Minibinder variants against a Microdochium Ecp2 effector domain-containing protein

Target, the Microdochium Ecp2 protein (possibly a single domain of it): MQFFSILALAGSAAAAATAATHSPNPATDFSSGTVGVLSKFDDELFTMSRMQVMAVSAARVADDGSFTTCLPVYGGANATDCNIVIDNIAANTNDIGVAPGFCLNWWSGTCAARVCARGDDFVTLTDPYYEKASVIAGRLRGDPLKFCIPAQESAVVSDCQDYAGDCGVYRYYLQVRR

Starting minibinder: MKKIDNSFELRVDKSTTADDIYDKLIEKLKKEAKKEGIPNSAELAFDIVFGDKKYEFYFRLENDELYQYFAKEKEK

Predicted complex (target, then binder):
């Protein structure tokens, strides 16, 4: 038997059309797949109560100079779901670029990941956040999955050393969360 | 297949807001959808310039939501 061109897909036109044109929908889909969903930047980190922020462990410094902070807000994502999300990000063969003032969002089950580029008055809108998908995935797979997620906390990776304090010059953040 | 519009370029400077960028993306993709005869769906790659750096972005519009397949730096 040769490969079978799917006449069953022709007979299931509604299903085939859905599969062929499907875009991830956070309201209905269990998983985003590999495609990031664009949203406007919000600084959820500054909307957290000061008490929630003050309960945060000191930032961990990675070998590449990025800083990881575990946060009690948005905790409760499980590691299996987060690994699926991170693997989906890593599956992108092209680089990830996020225009200033936006986030890209992925999810699976209990876990969401965000890549956000700051675009408010603190940062000049001269560069997007632009990075290899493998580097982004590696940063999220490091201290976030090793320390934050097992503690039932969310994780933020950024260029901000004092995340619990006054970090007025961060340019981006990566996040894994519920 | 990826559809590209090499004649279109969105330039971003210090006075450009995120709302400006979002509205222009939506407007461009809605125009593309009407041009293709698919009123609620379009895909298009085009350039966005931030200062002196140019990136090719690939977007999909679906039911007034934007999805991004990738970005790629073009000029070094």
């Amino acid at each position: 038997m040769q490969f079978f061109s799917i006449l069953a897909l022709a007979g299931s036109a509604a299903a085939a059309a859905t599969a062929a044109t499907h875009s991830p929908n956070p309201a209905t889909d269990f998983s985003s797949g590999t495609v990031g969903v664009l949203s406007k930047f919000d600084d959820e980190l500054f909307t957290m109560s000061r008490m929630q922020v003050m309960a945060v462990s000191a930032a961990r410094v990675a070998d590449d100079g990025s800083f990881t902070t575990c946060l009690p807000v948005y905790g409760g994502a499980n590691a299996t779901d987060c690994n699926i999300v991170i693997d989906n990000i890593a599956a992108n063969t092209n680089d990830i670029g996020v225009a200033p003032g936006f986030c890209l969002n992925w999810w699976s089950g209990t876990c969401a990941a965000r890549v956000c580029a700051r675009g408010d008055d603190f940062v000049t809108l001269t560069d997007p956040y632009y990075e290899k998908a493998s580097v982004i995935a590696g940063r999220l797979r490091g201290d976030p999955l090793k320390f934050c997620i097992p503690a039932q906390e969310s994780a933020v990776v950024s260029d901000c050393q004092d995340y619990a304090g006054d970090c007025g010059v961060y340019r981006y953040y990566l996040q894994v969360r519920r | 297949m990826k559809k590209i519009d090499n004649s279109f370029e969105l330039r971003v400077d210090k006075s450009t807001t995120a709302d400006d960028i979002y509205d222009k993306l939506i407007e461009k993709l809605k125009k593309e959808a009407k041009k293709e005869g698919i009123p609620n769906s379009a895909e298009l790659a085009f350039d966005i310039v931030f200062g002196d750096k140019k990136y090719e972005f690939y977007f999909r519009l679906e039911n007034d939501e934007l999805y991004q397949y990738f970005a790629k730096e073009k000029e070094k």

The site combined target strands and neighbouring loops. The binder's fourth strand formed backbone hydrogen bonds with target Gly36, Leu38 and Asp95. Its first helix covered target Phe102 and Lys40, while its second and third strands reached the target's Thr126 to Tyr130 stretch. All structures and binding changes were computed, and none was confirmed by measurement. Every edit was made in the binder, on the best design so far, called the baseline.

The first variant, p.Val12Leu, changed a loop residue with no persistent target contact. In the prediction, it seemed to hurt. Leu12 reached target Pro100, but the binder shifted and its Phe50 left target Ala99 and Pro128. The longer side chain may have gained its contact at a neighbour's expense.

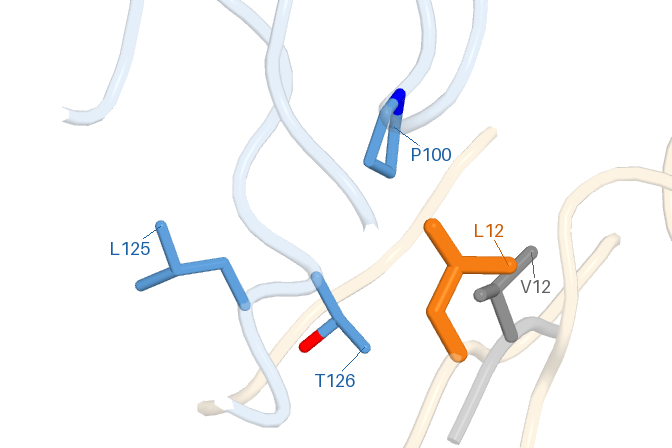
The p.Val12Leu edit near target Pro100, Leu125 and Thr126, with the old side chain gray, the new one orange and target residues blue. Only one of the repeated predictions is pictured each time, with dashes for its possible hydrogen bonds; the description keeps to bonds found in a majority of the models.

The p.Gln68Tyr/p.Tyr69Val variant changed the fourth strand. Gln68 had hydrogen-bonded to the backbones of target Gly36 and Gly97 and touched target Leu104, while Tyr69 lay against target Val35. Introducing the pair was predicted to lower binding sharply. No reliable binding arrangement emerged. Replacing the glutamine amide with a bulky ring, or removing the ring next door, could each explain this.

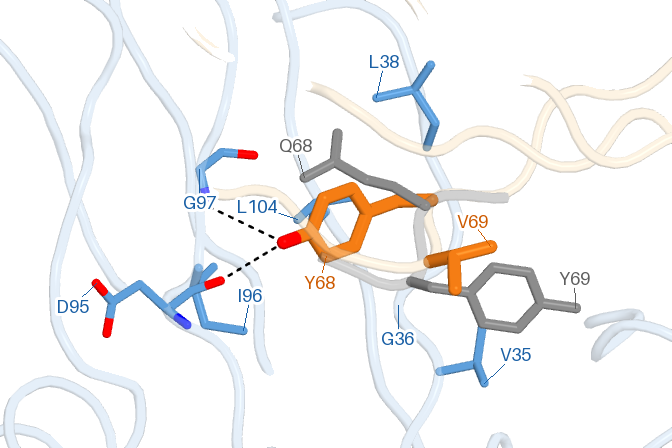
The p.Gln68Tyr/p.Tyr69Val edits with target Val35, Gly36, Gly97 and Leu104.

In p.Phe59Pro/p.Ala71Leu, the old third-strand phenylalanine had grazed target Leu38. The alanine had sat against target Gly97 and shared a backbone hydrogen bond with target Asp95. With these edits, the modelled binder gripped the target far worse, and its placement became uncertain. Proline lacks a backbone NH and may have disrupted the sheet, while leucine may have been too large.

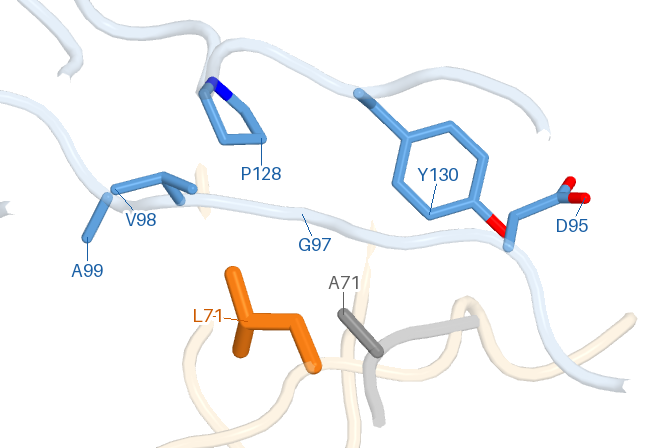
The p.Ala71Leu edit among target Asp95, Gly97, Pro128 and Tyr130.

The p.Ala71Tyr variant changed only that alanine beside target Asp95 and Gly97. Its predicted affinity was compromised. Tyr71 kept no lasting contact, the binder moved, and its Glu73 lost target Tyr130. A small side chain probably let the strand lie close to target Gly97.

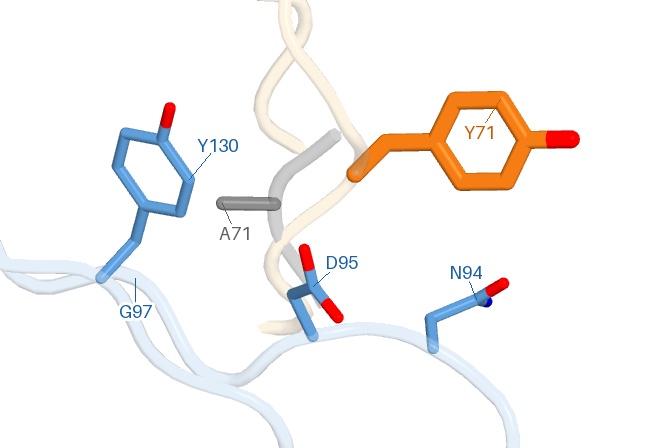
The p.Ala71Tyr edit with target Asn94, Asp95, Gly97 and Tyr130.

The p.Asp13Ser/p.Lys53Glu variant replaced a loop aspartate without a stable target partner and a lysine salt-bridged to target Asp127. It was predicted to be a poorer binder than the baseline. Ser13 only brushed target Thr126, and Glu53 held no contact. Putting an acid opposite another acid was the likelier cause, though neither edit was tested alone.

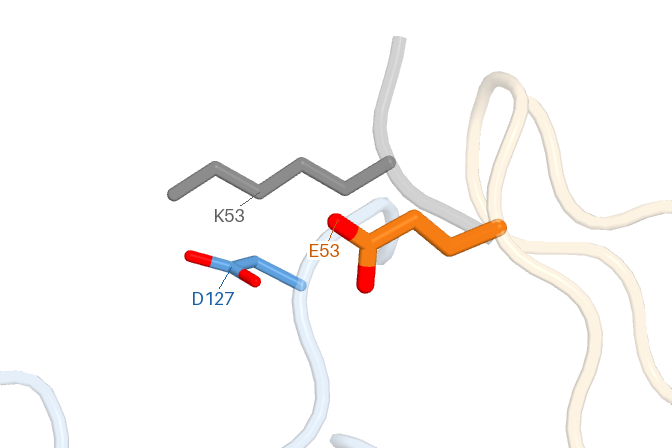
The p.Lys53Glu edit opposite target Asp127.

In p.Asp19Tyr/p.Leu66Phe, the helix aspartate had formed a salt bridge with target Lys40. The strand leucine had met target Leu38 through both side chain and backbone. The computed verdict was an impaired binder. Tyr19 rested against target Lys40 without pairing its charge, and Phe66 lost the hydrogen bond and scarcely reached target Leu38. The binder shifted, and its Ile21 left target Phe102. Either ring could have upset the fit.

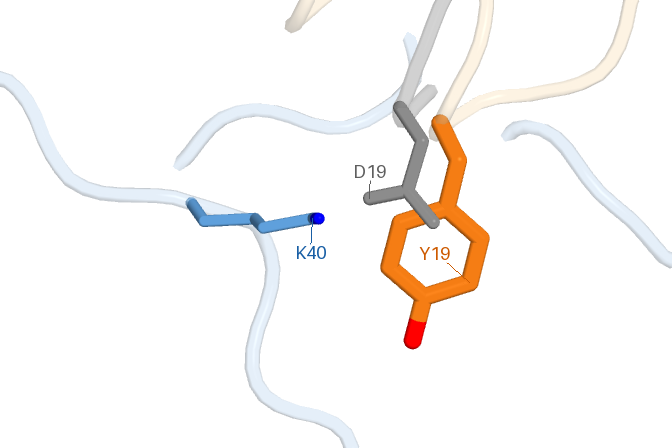
The p.Asp19Tyr edit beside target Lys40, with the old binder overlaid on the new pose.

The p.Asp13Pro/p.Tyr55Gln variant changed the same loop aspartate and a third-strand tyrosine that lay against target Pro128 and Tyr130. The change seemed to hurt predicted binding badly. The binder could not be placed reliably. Glutamine may have been a poor substitute for a ring facing two other rings, or proline may have strained the loop.

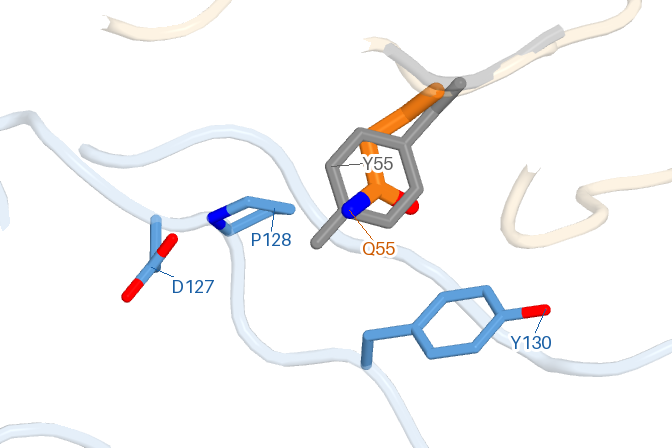
The p.Tyr55Gln edit near target Asp127, Pro128 and Tyr130, with the variant overlaid on the earlier pose.

The p.Phe70Gly variant removed a fourth-strand ring that rested on target Asn94. Introducing it was predicted to raise binding, and it became the baseline. Gly70 only skimmed target Asn94 and Asp95. Added contact could not explain the gain, but the hydrophobic ring may have crowded this polar loop.

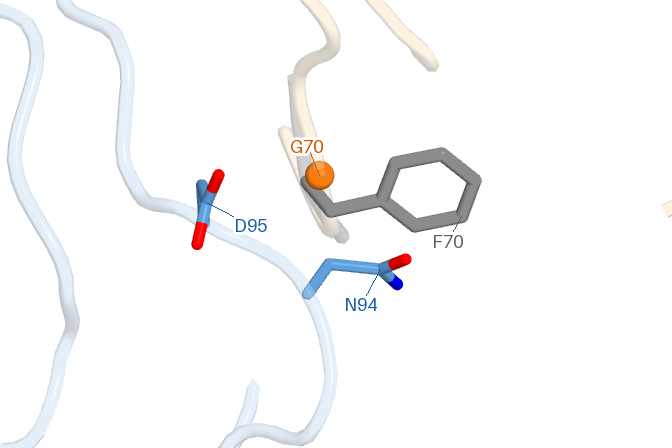
The p.Phe70Gly edit beside target Asn94 and Asp95.

In p.Tyr55Trp/p.Phe57Tyr, the old tyrosine had touched target Pro128 and Tyr130, and the phenylalanine target Gly97 and Pro128. With this pair, the modelled binder gripped better, and both edits were carried forward. Trp55 kept the same partners, while Tyr57 met target Ala99 and Pro128. As the binder shifted, its Tyr22 gained target Leu38 and its Tyr69 gained target Phe30, although its Ala71 lost the hydrogen bond to target Asp95. The larger aromatics may together have covered this patch more fully.

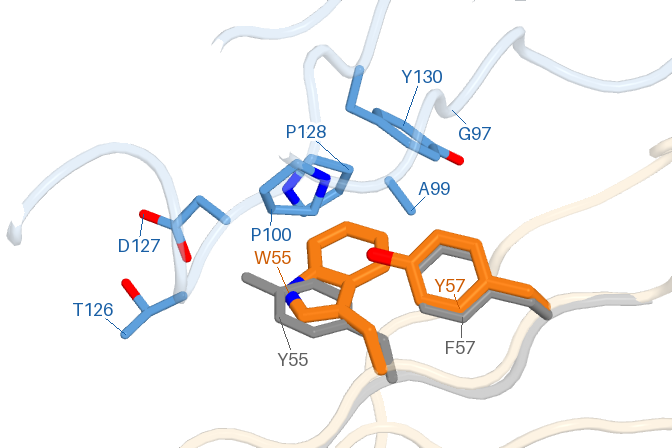
The p.Tyr55Trp/p.Phe57Tyr edits with target Ala99, Pro128 and Tyr130, the old binder overlaid on the new pose.

The p.Val12Ile/p.Glu65Thr variant changed the loop valine, still without a regular contact, and a fourth-strand glutamate that grazed target Val37 and Trp107. Predicted affinity improved, and this became the baseline. The binder moved, and Thr65 settled against target Val37 while Ile12 made no lasting contact. Threonine favors strands and plausibly suited a valine neighbour better than a charged residue did, but an indirect contribution from Ile12 remained possible.

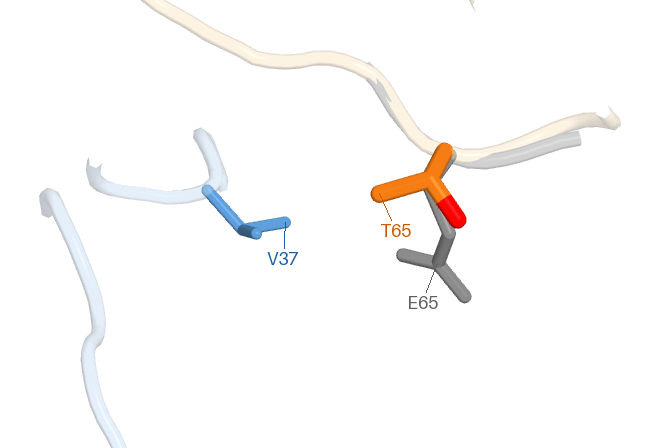
The p.Glu65Thr edit beside target Val37, with the old binder overlaid on the new pose.

The p.Asp20Glu/p.Tyr22Trp variant altered the first helix. Asp20 had no consistent target contact, whereas Tyr22 lay against target Leu38, Lys40 and Phe102. It was predicted to bind far more poorly than the baseline. Trp22 kept those partners and added target Ser39, and Glu20 stayed unengaged. The binder shifted, and its Arg60 and Tyr69 lost target Phe30. The local contacts did not reveal which edit was responsible.

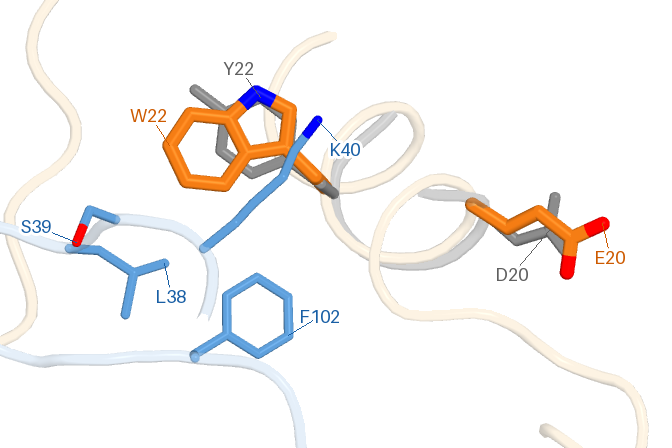
The p.Asp20Glu/p.Tyr22Trp edits near target Leu38, Ser39, Lys40 and Phe102, with the old binder overlaid on the new pose.

In p.Ile21Thr/p.Glu36Lys, also in that helix, the isoleucine had touched target Phe102 and the glutamate had no fixed target partner. The computed verdict was a severely impaired binder. Thr21 still reached target Phe102, Lys36 remained unengaged, and the binder's position changed. A smaller, polar residue may have covered the phenyl ring poorly, though the charge reversal could also have mattered.

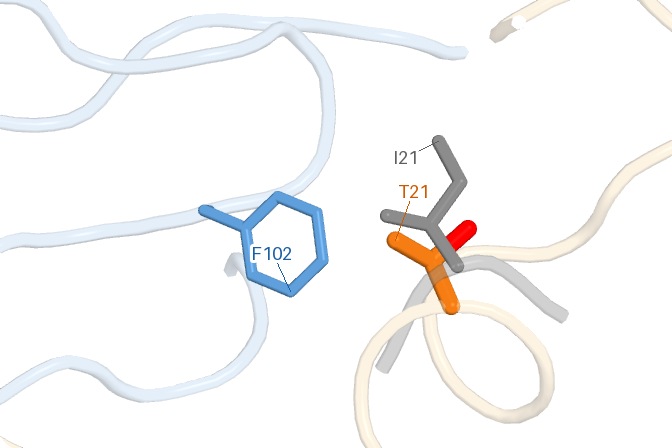
The p.Ile21Thr edit beside target Phe102.

The p.Glu32Val variant replaced another helix residue with no sustained target contact. It seemed to do little to predicted binding and was not kept. The binder moved, but Val32 found no lasting partner either, consistent with a position outside the interface.

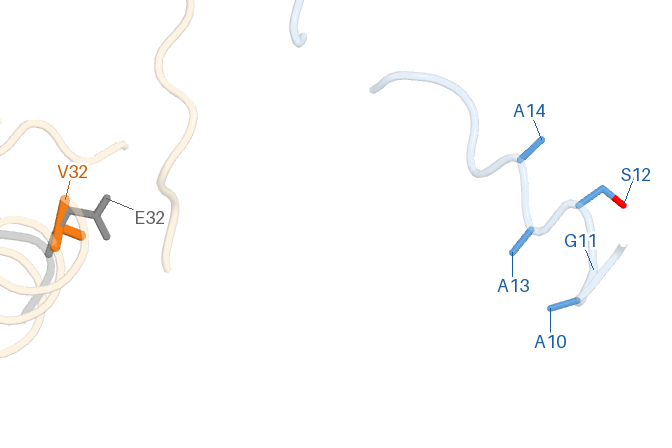
The p.Glu32Val edit with target residues Ala10 to Ala14.

The p.Lys2Tyr/p.Ser7Val variant changed a loop residue and a first-strand residue, neither regularly touching the target. Introducing them was predicted to leave binding about intact, so the baseline stood. In the shifted complex, Val7 stayed unengaged and Tyr2 hydrogen-bonded to target Asn94, while binder Tyr69 lost its backbone bond to that residue. The exchange may simply have cancelled out.

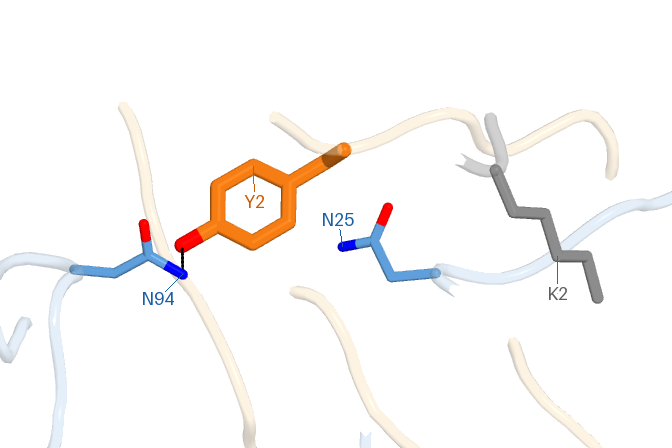
The p.Lys2Tyr edit near target Asn25 and Asn94, with the old binder overlaid on the new pose.

The p.Phe50Tyr variant added a hydroxyl to a second-strand ring resting on target Thr126. With it, the modelled binder gripped about the same, and the edit was not adopted. Tyr50 kept that contact despite a shift, suggesting that the hydroxyl was tolerated but added little.

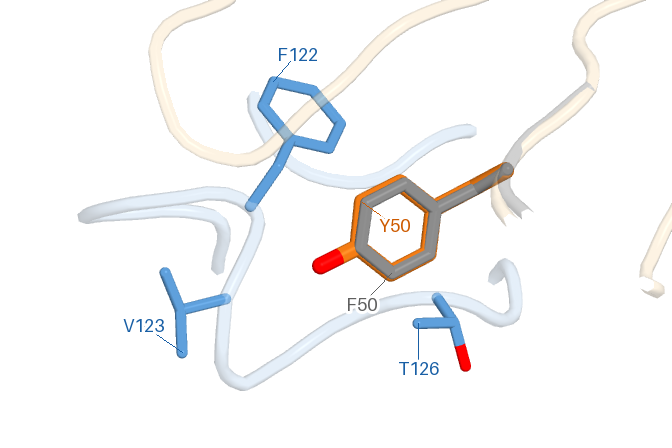
The p.Phe50Tyr edit near target Phe122, Val123 and Thr126, with the old binder overlaid on the new pose.

The p.Tyr22Trp/p.Phe50Tyr variant revisited the rings facing target Leu38, Lys40 and Phe102 and target Thr126, respectively. Predicted affinity was essentially unaltered, and the baseline stayed. Both rings kept their partners as the binder shifted, and Trp22 again added target Ser39. Since p.Phe50Tyr alone had been neutral, tryptophan appeared tolerable here. The earlier large loss therefore probably involved Glu20, alone or together with Trp22.

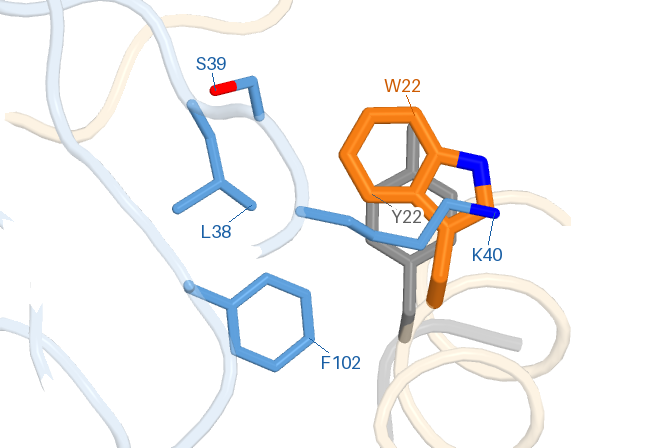
The p.Tyr22Trp edit with target Leu38, Ser39, Lys40 and Phe102.

The best design overall carried p.Val12Ile/p.Tyr55Trp/p.Phe57Tyr/p.Glu65Thr/p.Phe70Gly. It was predicted to bind far better than the start, with a confidently modelled interface.

Final sequence: MKKIDNSFELRIDKSTTADDIYDKLIEKLKKEAKKEGIPNSAELAFDIVFGDKKWEYYFRLENDTLYQYGAKEKEK

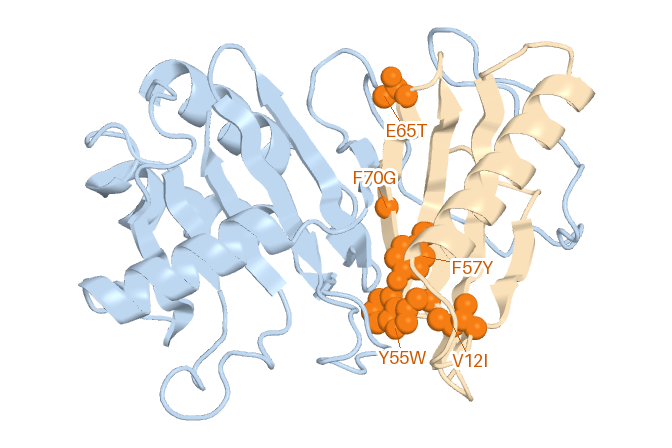
The final complex, with the target pale blue, the binder pale orange and side chains differing from the start as orange spheres.

Overall, the predictions favored a binder whose fourth strand paired closely with the target, with Leu66 at target Leu38, Gln68 at target Gly36 and Gly97, and Tyr69 over target Phe30 and Val35. They favored small residues at binder positions 70 and 71, and a short, uncharged one at 65 beside target Val37. Binder positions 55 and 57 suited large aromatics over target Ala99, Pro128 and Tyr130, and either phenylalanine or tyrosine served at 50. On the helix, hydrophobic Ile21 and an aromatic at 22 covered target Phe102. Two salt bridges looked worth keeping, binder Asp19 to target Lys40 and binder Lys53 to target Asp127.

The predictions argued most directly against bulk at binder positions 70 and 71 and leucine at 12. Evidence from paired edits also cautioned against new prolines at 13 or 59, glutamate at 20 or 53, polar replacements at 21 or 55, and rings at 19, 66 or 68.